The target is nitrilotriacetate monooxygenase from Alphaproteobacteria.

Target sequence: MSNYSEEVESSLGPTASENARLAFRQVLGQFCTGVTAITTVAQNRELIGITVNSFSSLSLEPPLILWNIDSASPNFNNFDMGEPFAVNVFAQDQQALAEQFATSGIDKFSGVKTHLGLKGVPIIDGCVAYLECDVESRYPGGDHDIIVGKVRKISNFRRAPLLFHGGEFHSLPVA

Starting minibinder sequence: SANVPEADIQEYRRLVAEFKAALEAVKASGDKAAIMKLLKAVQKLIRHMVEYGGENPKVYALILQGRQIDRELKEAYRQ

The two are predicted to dock like this:
């Protein structure tokens, strides 16, 4: 245990061993999160959606949230300053949608029921809750950018959420 | 004009002054701290222009320029 911790601590970074990188991801996966799809519409009117578990609250006044986008994402440039997006909080029965929006190189909106949100952003039907935002700020953070959203509209349907822990999807336990 | 709040005009001028100072700092050193300061200044100007002038075609052209500068500064910061 202690040798493993020391080795990982001393070797994390771009030259880190495969074992060190795996250990880091496994430790990060111990923090249980919800699951979201971030949605927007591109200038060419293409519908954009990506699954993230990096959504976090940031501020109540002004109302701000954040999430992180990988610099390697094909959607990296679809979230410019001032552009609209929605946070779709997945319900426990939406694991297949979460996987679909996490998969590169497919038609992510195939078979997906949506409605139009503010500024024509697609909203995924059936979610727990929604936060409709504009990009307020965007900052570099290593191999990701931090995207800060200013919340313009919220909707809360209070459905049971989809969870993510240990690299796997879960549901809340039945009482 | 008579209907423009003085606070909005003063804020615009303050943001332009902040931008100019940060630009000079990048020209002088080019270090990551200076680039981050300029990045924050550009983003403040973009937010102001989107809030108060985004439907004006001339202002919209400036917003697009600002977004391009924003992307370039983030790339420079990563190097």
């Amino acid at each position: 245990m202690s040798n493993y911790s020391e080795e990982v601590e001393s070797s994390l970074g771009p030259t880190a061993s495969e074992n060190a990188r795996l250990a880091f991801r496994q430790v990060l996966g111990q923090f249980c999160t919800g699951v979201t799809a971030i949605t927007t519409v591109a200038q060419n009117r293409e519908l954009i959606g990506i699954t993230v578990n990096s959504f976090s609250s940031l501020s109540l006044e002004p109302p701000l949230i954040l999430w992180n986008i990988d610099s390697a994402s094909p959607n990296f440039n679809n979230f410019d300053m001032g552009e609209p997006f929605a946070v779709n909080v997945f319900a426990q029965d939406q694991q297949a949608l979460a996987e679909q929006f996490a998969t590169s190189g497919i038609d992510k909106f195939s078979g997906v029921k949506t409605h139009l949100g503010l500024k024509g952003v697609p909203i995924i039907d059936g979610c727990v809750a929604y936060l409709e935002c504009d990009v307020e700020s965007r900052y570099p953070g290593g191999d990701h950018d931090i995207i800060v959203g200013k919340v313009r509209k919220i909707s809360n349907f209070r459905r049971a959420p989809l969870l993510f822990h240990g690299g796997e999807f879960h549901s809340l336990p039945v009482a | 004009s008579a209907n423009v709040p003085e606070a909005d005009i003063q804020e615009y001028r303050r943001l332009v002054a902040e931008f100019k100072a940060a630009l000079e700092a990048v020209k002088a050193s080019g270090d990551k701290a200076a680039i981050m300061k300029l990045l924050k200044a550009v983003q403040k100007l973009i937010r102001h222009m989107v809030e108060y002038g985004g439907e004006n075609p001339k202002v919209y052209a400036l917003i697009l320029q600002g977004r391009q500068i924003d992307r370039e500064l983030k790339e420079a910061y990563r190097q």

All structures and binding effects described here are computed predictions, not measurements.

## Round 1

Q: What do Q43N in the binder's helix 2 and R67M in helix 3 do together?

A: They are predicted to weaken binding, so the starting sequence remains the working design. Binder Gln43 and Arg67 hydrogen-bond to the target backbone at Arg138 and Met81 respectively, and Arg67 pairs with target Glu83. The variant cannot be placed reliably, so losing these links is only a possible explanation.

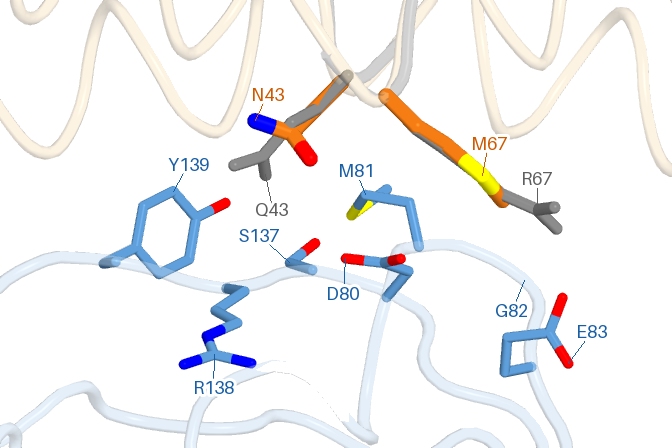
Q43N and R67M overlaid on the earlier pose near target Met81, Glu83 and Arg138, with old side chains gray, new ones orange and target residues blue. Throughout, dashed lines are the polar contacts of just the one model drawn; the text follows the consensus of the predictions, so the two can differ.

## Round 2

Q: How does the charge reversal K40E in helix 2 fare?

A: It scores below the working design and is dropped. Binder Lys40 rests against target Tyr139. Glutamate may suit that aromatic neighbor less, but the variant's pose is too uncertain to tell.

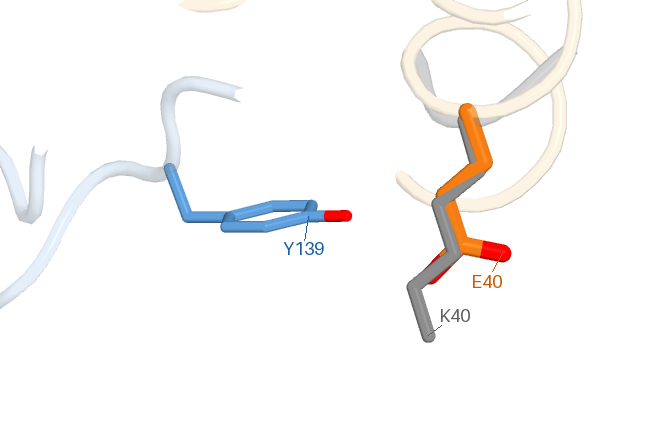
K40E beside target Tyr139.

## Round 3

Q: What follows from K74R in helix 3?

A: Binding is predicted to strengthen greatly, and K74R joins the working design. Like lysine, arginine lies against target Pro140 and the similarly charged Arg138 while forming a salt bridge with Asp145. Elsewhere, binder Arg71 gains contact with target Asn77, and binder Leu39 loses its packing against target Pro140. Arginine's broader charged group may fit better, though the contacts hardly explain so large a gain.

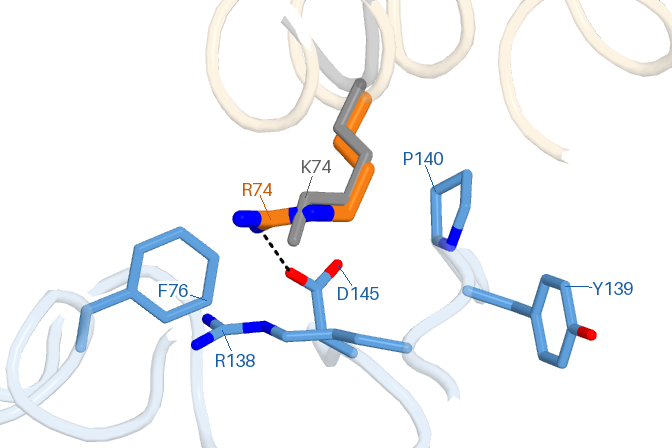
K74R among target Arg138, Pro140 and Asp145.

## Round 4

Q: What about Q10E in helix 1 with L64Q in helix 3?

A: Predicted binding is essentially unchanged, and neither is kept. With either side chain, binder position 10 has no lasting target contact and position 64 only grazes the target's own Gln43.

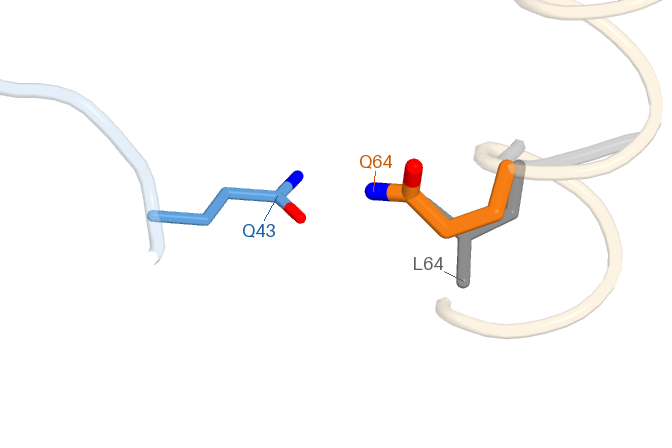
L64Q near target Gln43.

## Round 5

Q: What happens when K40E comes with Y60F in helix 3?

A: The pair scores far below the working design and is discarded. It replaces the lysine against target Tyr139 and removes the hydroxyl from binder Tyr60, which brushes target Gln43. Without a dependable pose, the cause stays unclear.

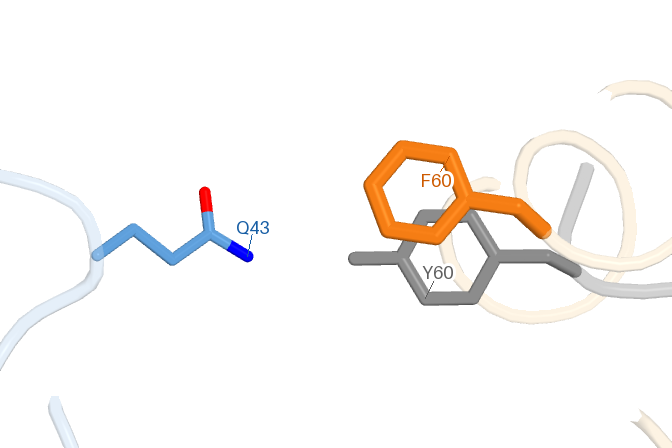
Y60F overlaid on the earlier pose near target Gln43.

## Round 6

Q: How do A22G in helix 1 and L45Q in helix 2 affect binding?

A: They are predicted to strengthen it, and both enter the working design. Neither position holds a stable target contact before or after. Binder Arg47 picks up packing against target Met81, also seen in the starting design. The effect may be indirect, and neither change can be credited alone.

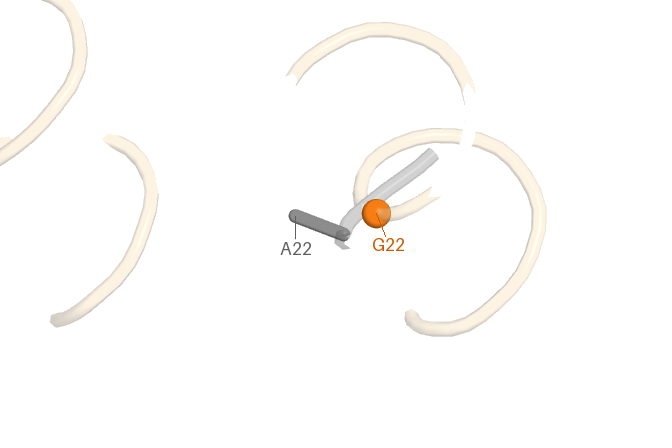
A22G with the old binder overlaid on the new pose and no target residue near enough to draw.

## Round 7

Q: Suppose helix 3 takes D70W and R74D. What then?

A: Binding is predicted to weaken sharply, so both are dropped. Binder Trp70 lies against target Met81 and Arg138, where aspartate only skimmed Met81. Binder Asp74, however, replaces the salt bridge to target Asp145 with neighboring negative charges, whose repulsion plausibly contributes.

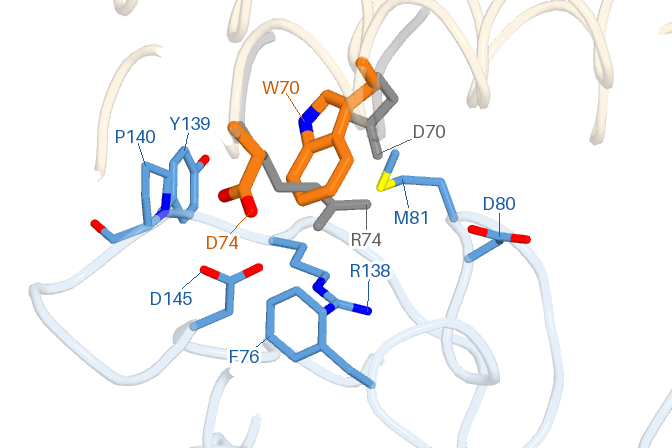
D70W and R74D near target Met81, Arg138 and Asp145.

## Round 8

Q: And R13K in helix 1 with the uncharged R74M?

A: This variant scores far below the working design and is set aside. Binder position 13 stays out of the interface. Binder Met74 touches target Arg138, Tyr139 and Pro140 but cannot pair with Asp145, and binder Arg78 loses its hydrogen bond to target Gly142. Packing apparently cannot replace positive charge at position 74.

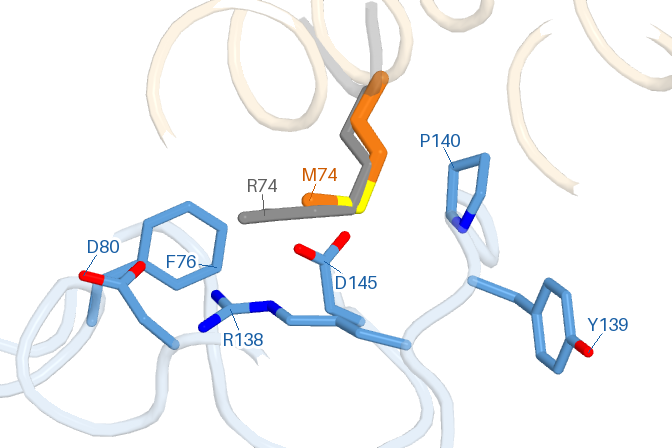
R74M among target Arg138, Tyr139, Pro140 and Asp145.

## Round 9

Q: Where do L39M and Q43E in helix 2 leave the design?

A: They are predicted to weaken binding greatly and are not kept. Binder Met39 makes fuller contact with target Pro140 than leucine does, while binder Glu43 retains glutamine's contacts with target Met81 and the Arg138 backbone. These contacts do not explain the loss, though partly burying a charge could be costly.

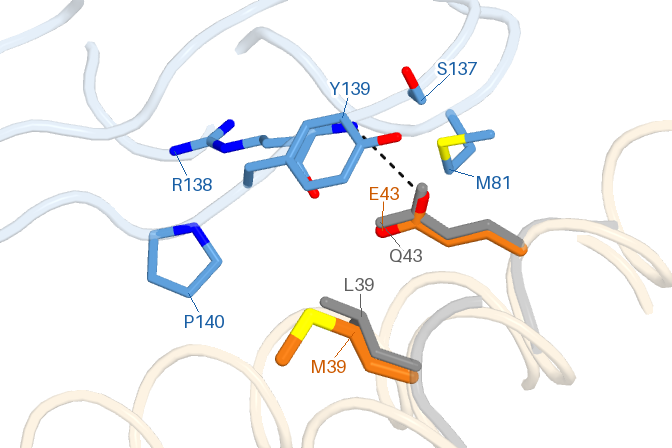
L39M and Q43E near target Met81, Arg138 and Pro140.

## Round 10

Q: What comes of L39D and R47A, both in helix 2?

A: The result scores far below the working design, which stands. Binder position 39 touches the target only lightly either way. Binder Arg47 rests on target Met81, forms a salt bridge with Glu136, and hydrogen-bonds to Ser137 and the Glu136 backbone. Alanine keeps none of this, probably the larger problem.

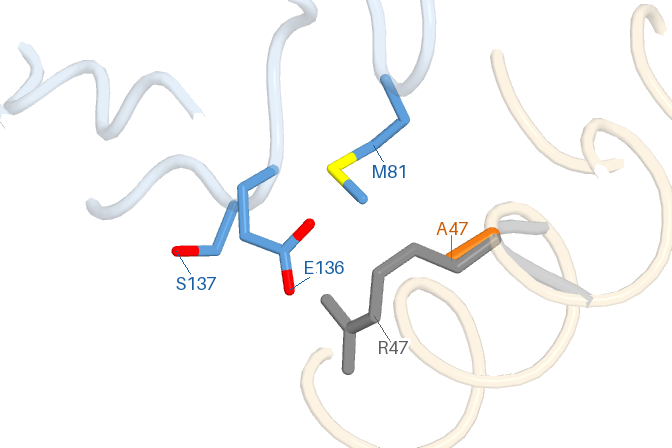
R47A near target Met81, Glu136 and Ser137.

## Round 11

Q: How does the design respond to Y60E and R71L in helix 3?

A: Predicted binding weakens steeply, and neither change stays. In the working design, binder Tyr60 now hydrogen-bonds to target Gln43, a link glutamate loses. Binder Arg71 bonds to the target's Asn77 backbone and pairs with Asp80, whereas leucine merely grazes Asn77. Either loss could matter.

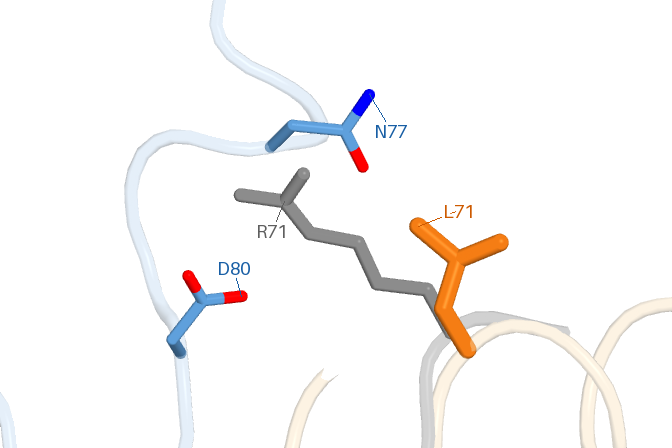
R71L beside target Asn77 and Asp80.

## Round 12

Q: What is the effect of Q43I with E51D in helix 2?

A: Together they score far below the working design and are rejected. Binder Ile43 touches target Met81, Ser137 and Tyr139, but its nonpolar side chain cannot hydrogen-bond to Arg138. Shortening binder Glu51 breaks a salt bridge with target Arg152, and binder Arg47 also loses its bond to the target backbone. Extra packing seems not to offset these polar losses.

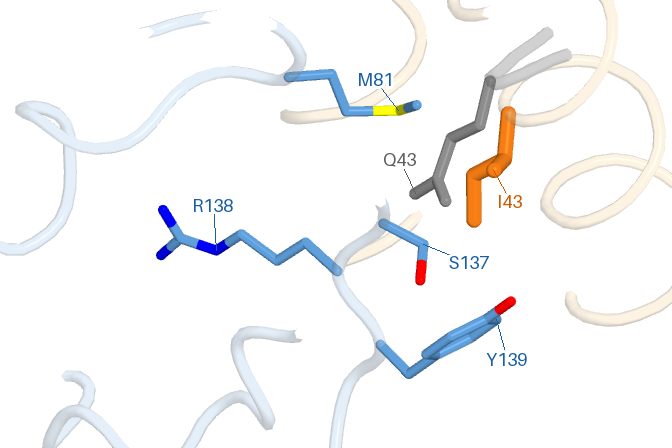
Q43I among target Met81, Ser137, Arg138 and Tyr139.

## Round 13

Q: E51D and R67K both preserve charge. How do they fare?

A: They are predicted to weaken binding and are left behind. Binder Asp51 again misses target Arg152. Binder Lys67 keeps the salt bridge to target Glu83 but loses arginine's hydrogen bond to the Met81 backbone. Reach and shape appear to matter alongside charge.

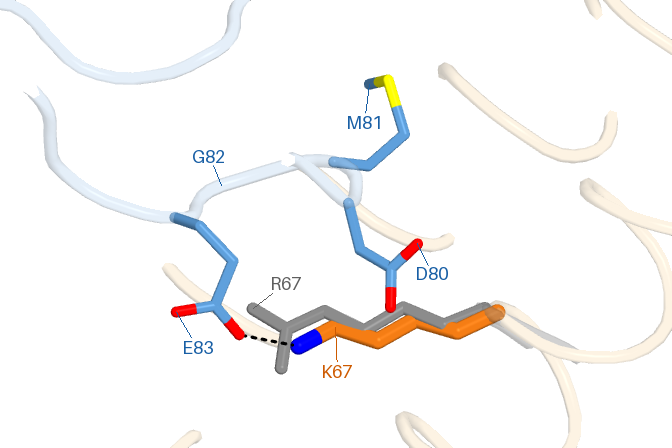
R67K near target Asp80, Met81 and Glu83.

## Round 14

Q: What does Q43D do alone?

A: It scores far below the working design, so glutamine stays. Binder Asp43 still touches target Met81 but loses the hydrogen bond to the Arg138 backbone. This isolated change suggests that the site favors glutamine's length and neutral amide, consistent with the earlier replacements.

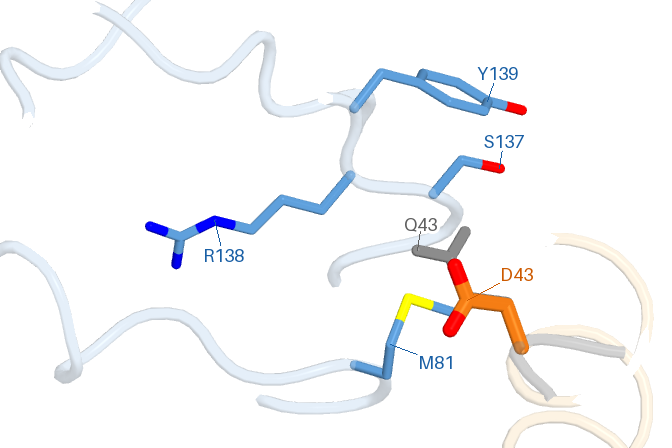
Q43D near target Met81 and Arg138.

## Round 15

Q: What happens with Q43S and R67Y?

A: Binding is predicted to weaken greatly, and both are discarded. Serine is shorter than the glutamine that reaches target Arg138, and tyrosine lacks the charge that pairs with target Glu83. No trustworthy pose emerges to confirm either explanation.

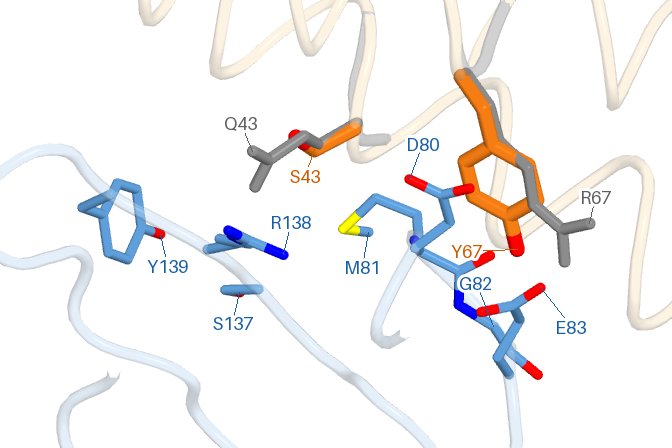
Q43S and R67Y overlaid on the earlier pose near target Met81, Glu83 and Arg138.

## What the predictions favor

The best design carries A22G, L45Q and K74R, and scores far above the start with a confidently modelled interface.

Final sequence: SANVPEADIQEYRRLVAEFKAGLEAVKASGDKAAIMKLLKAVQKQIRHMVEYGGENPKVYALILQGRQIDRELREAYRQ

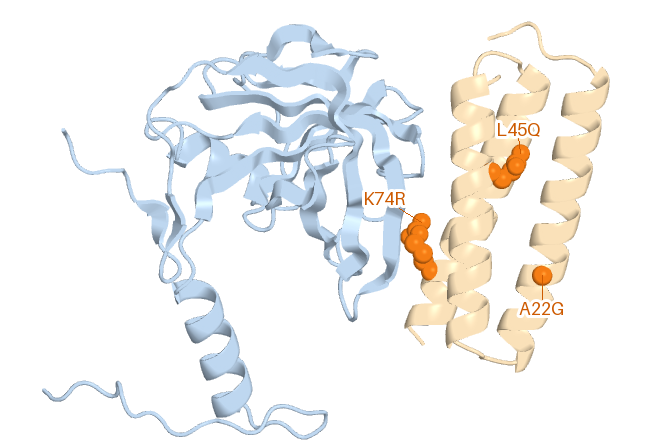
The final complex, with the target pale blue, the binder pale orange and changed side chains as orange spheres.

The predictions favor long, positive side chains facing the target's acids: binder Arg47 at Glu136, Arg67 at Glu83, Arg71 at Asp80, and Arg74 and Arg78 at Asp145. Most of these arginines also hydrogen-bond to the target backbone, and position 74 directly favors arginine over lysine. Binder position 43 favors glutamine, which bonds to the target's Arg138 backbone without adding charge.

Around these, binder Met36 and Tyr77 cover target Pro140, binder Ile46 meets target Met81, and binder Lys40 lies against target Tyr139. Binder Glu51 and Tyr60 add polar links to target Arg152 and Gln43, though neither is tested alone.

The predictions disfavor acidic residues at binder positions 40 and 43. Paired changes also argue against removing the charge at 74, shortening the interface arginines, or trading polar links for nonpolar packing.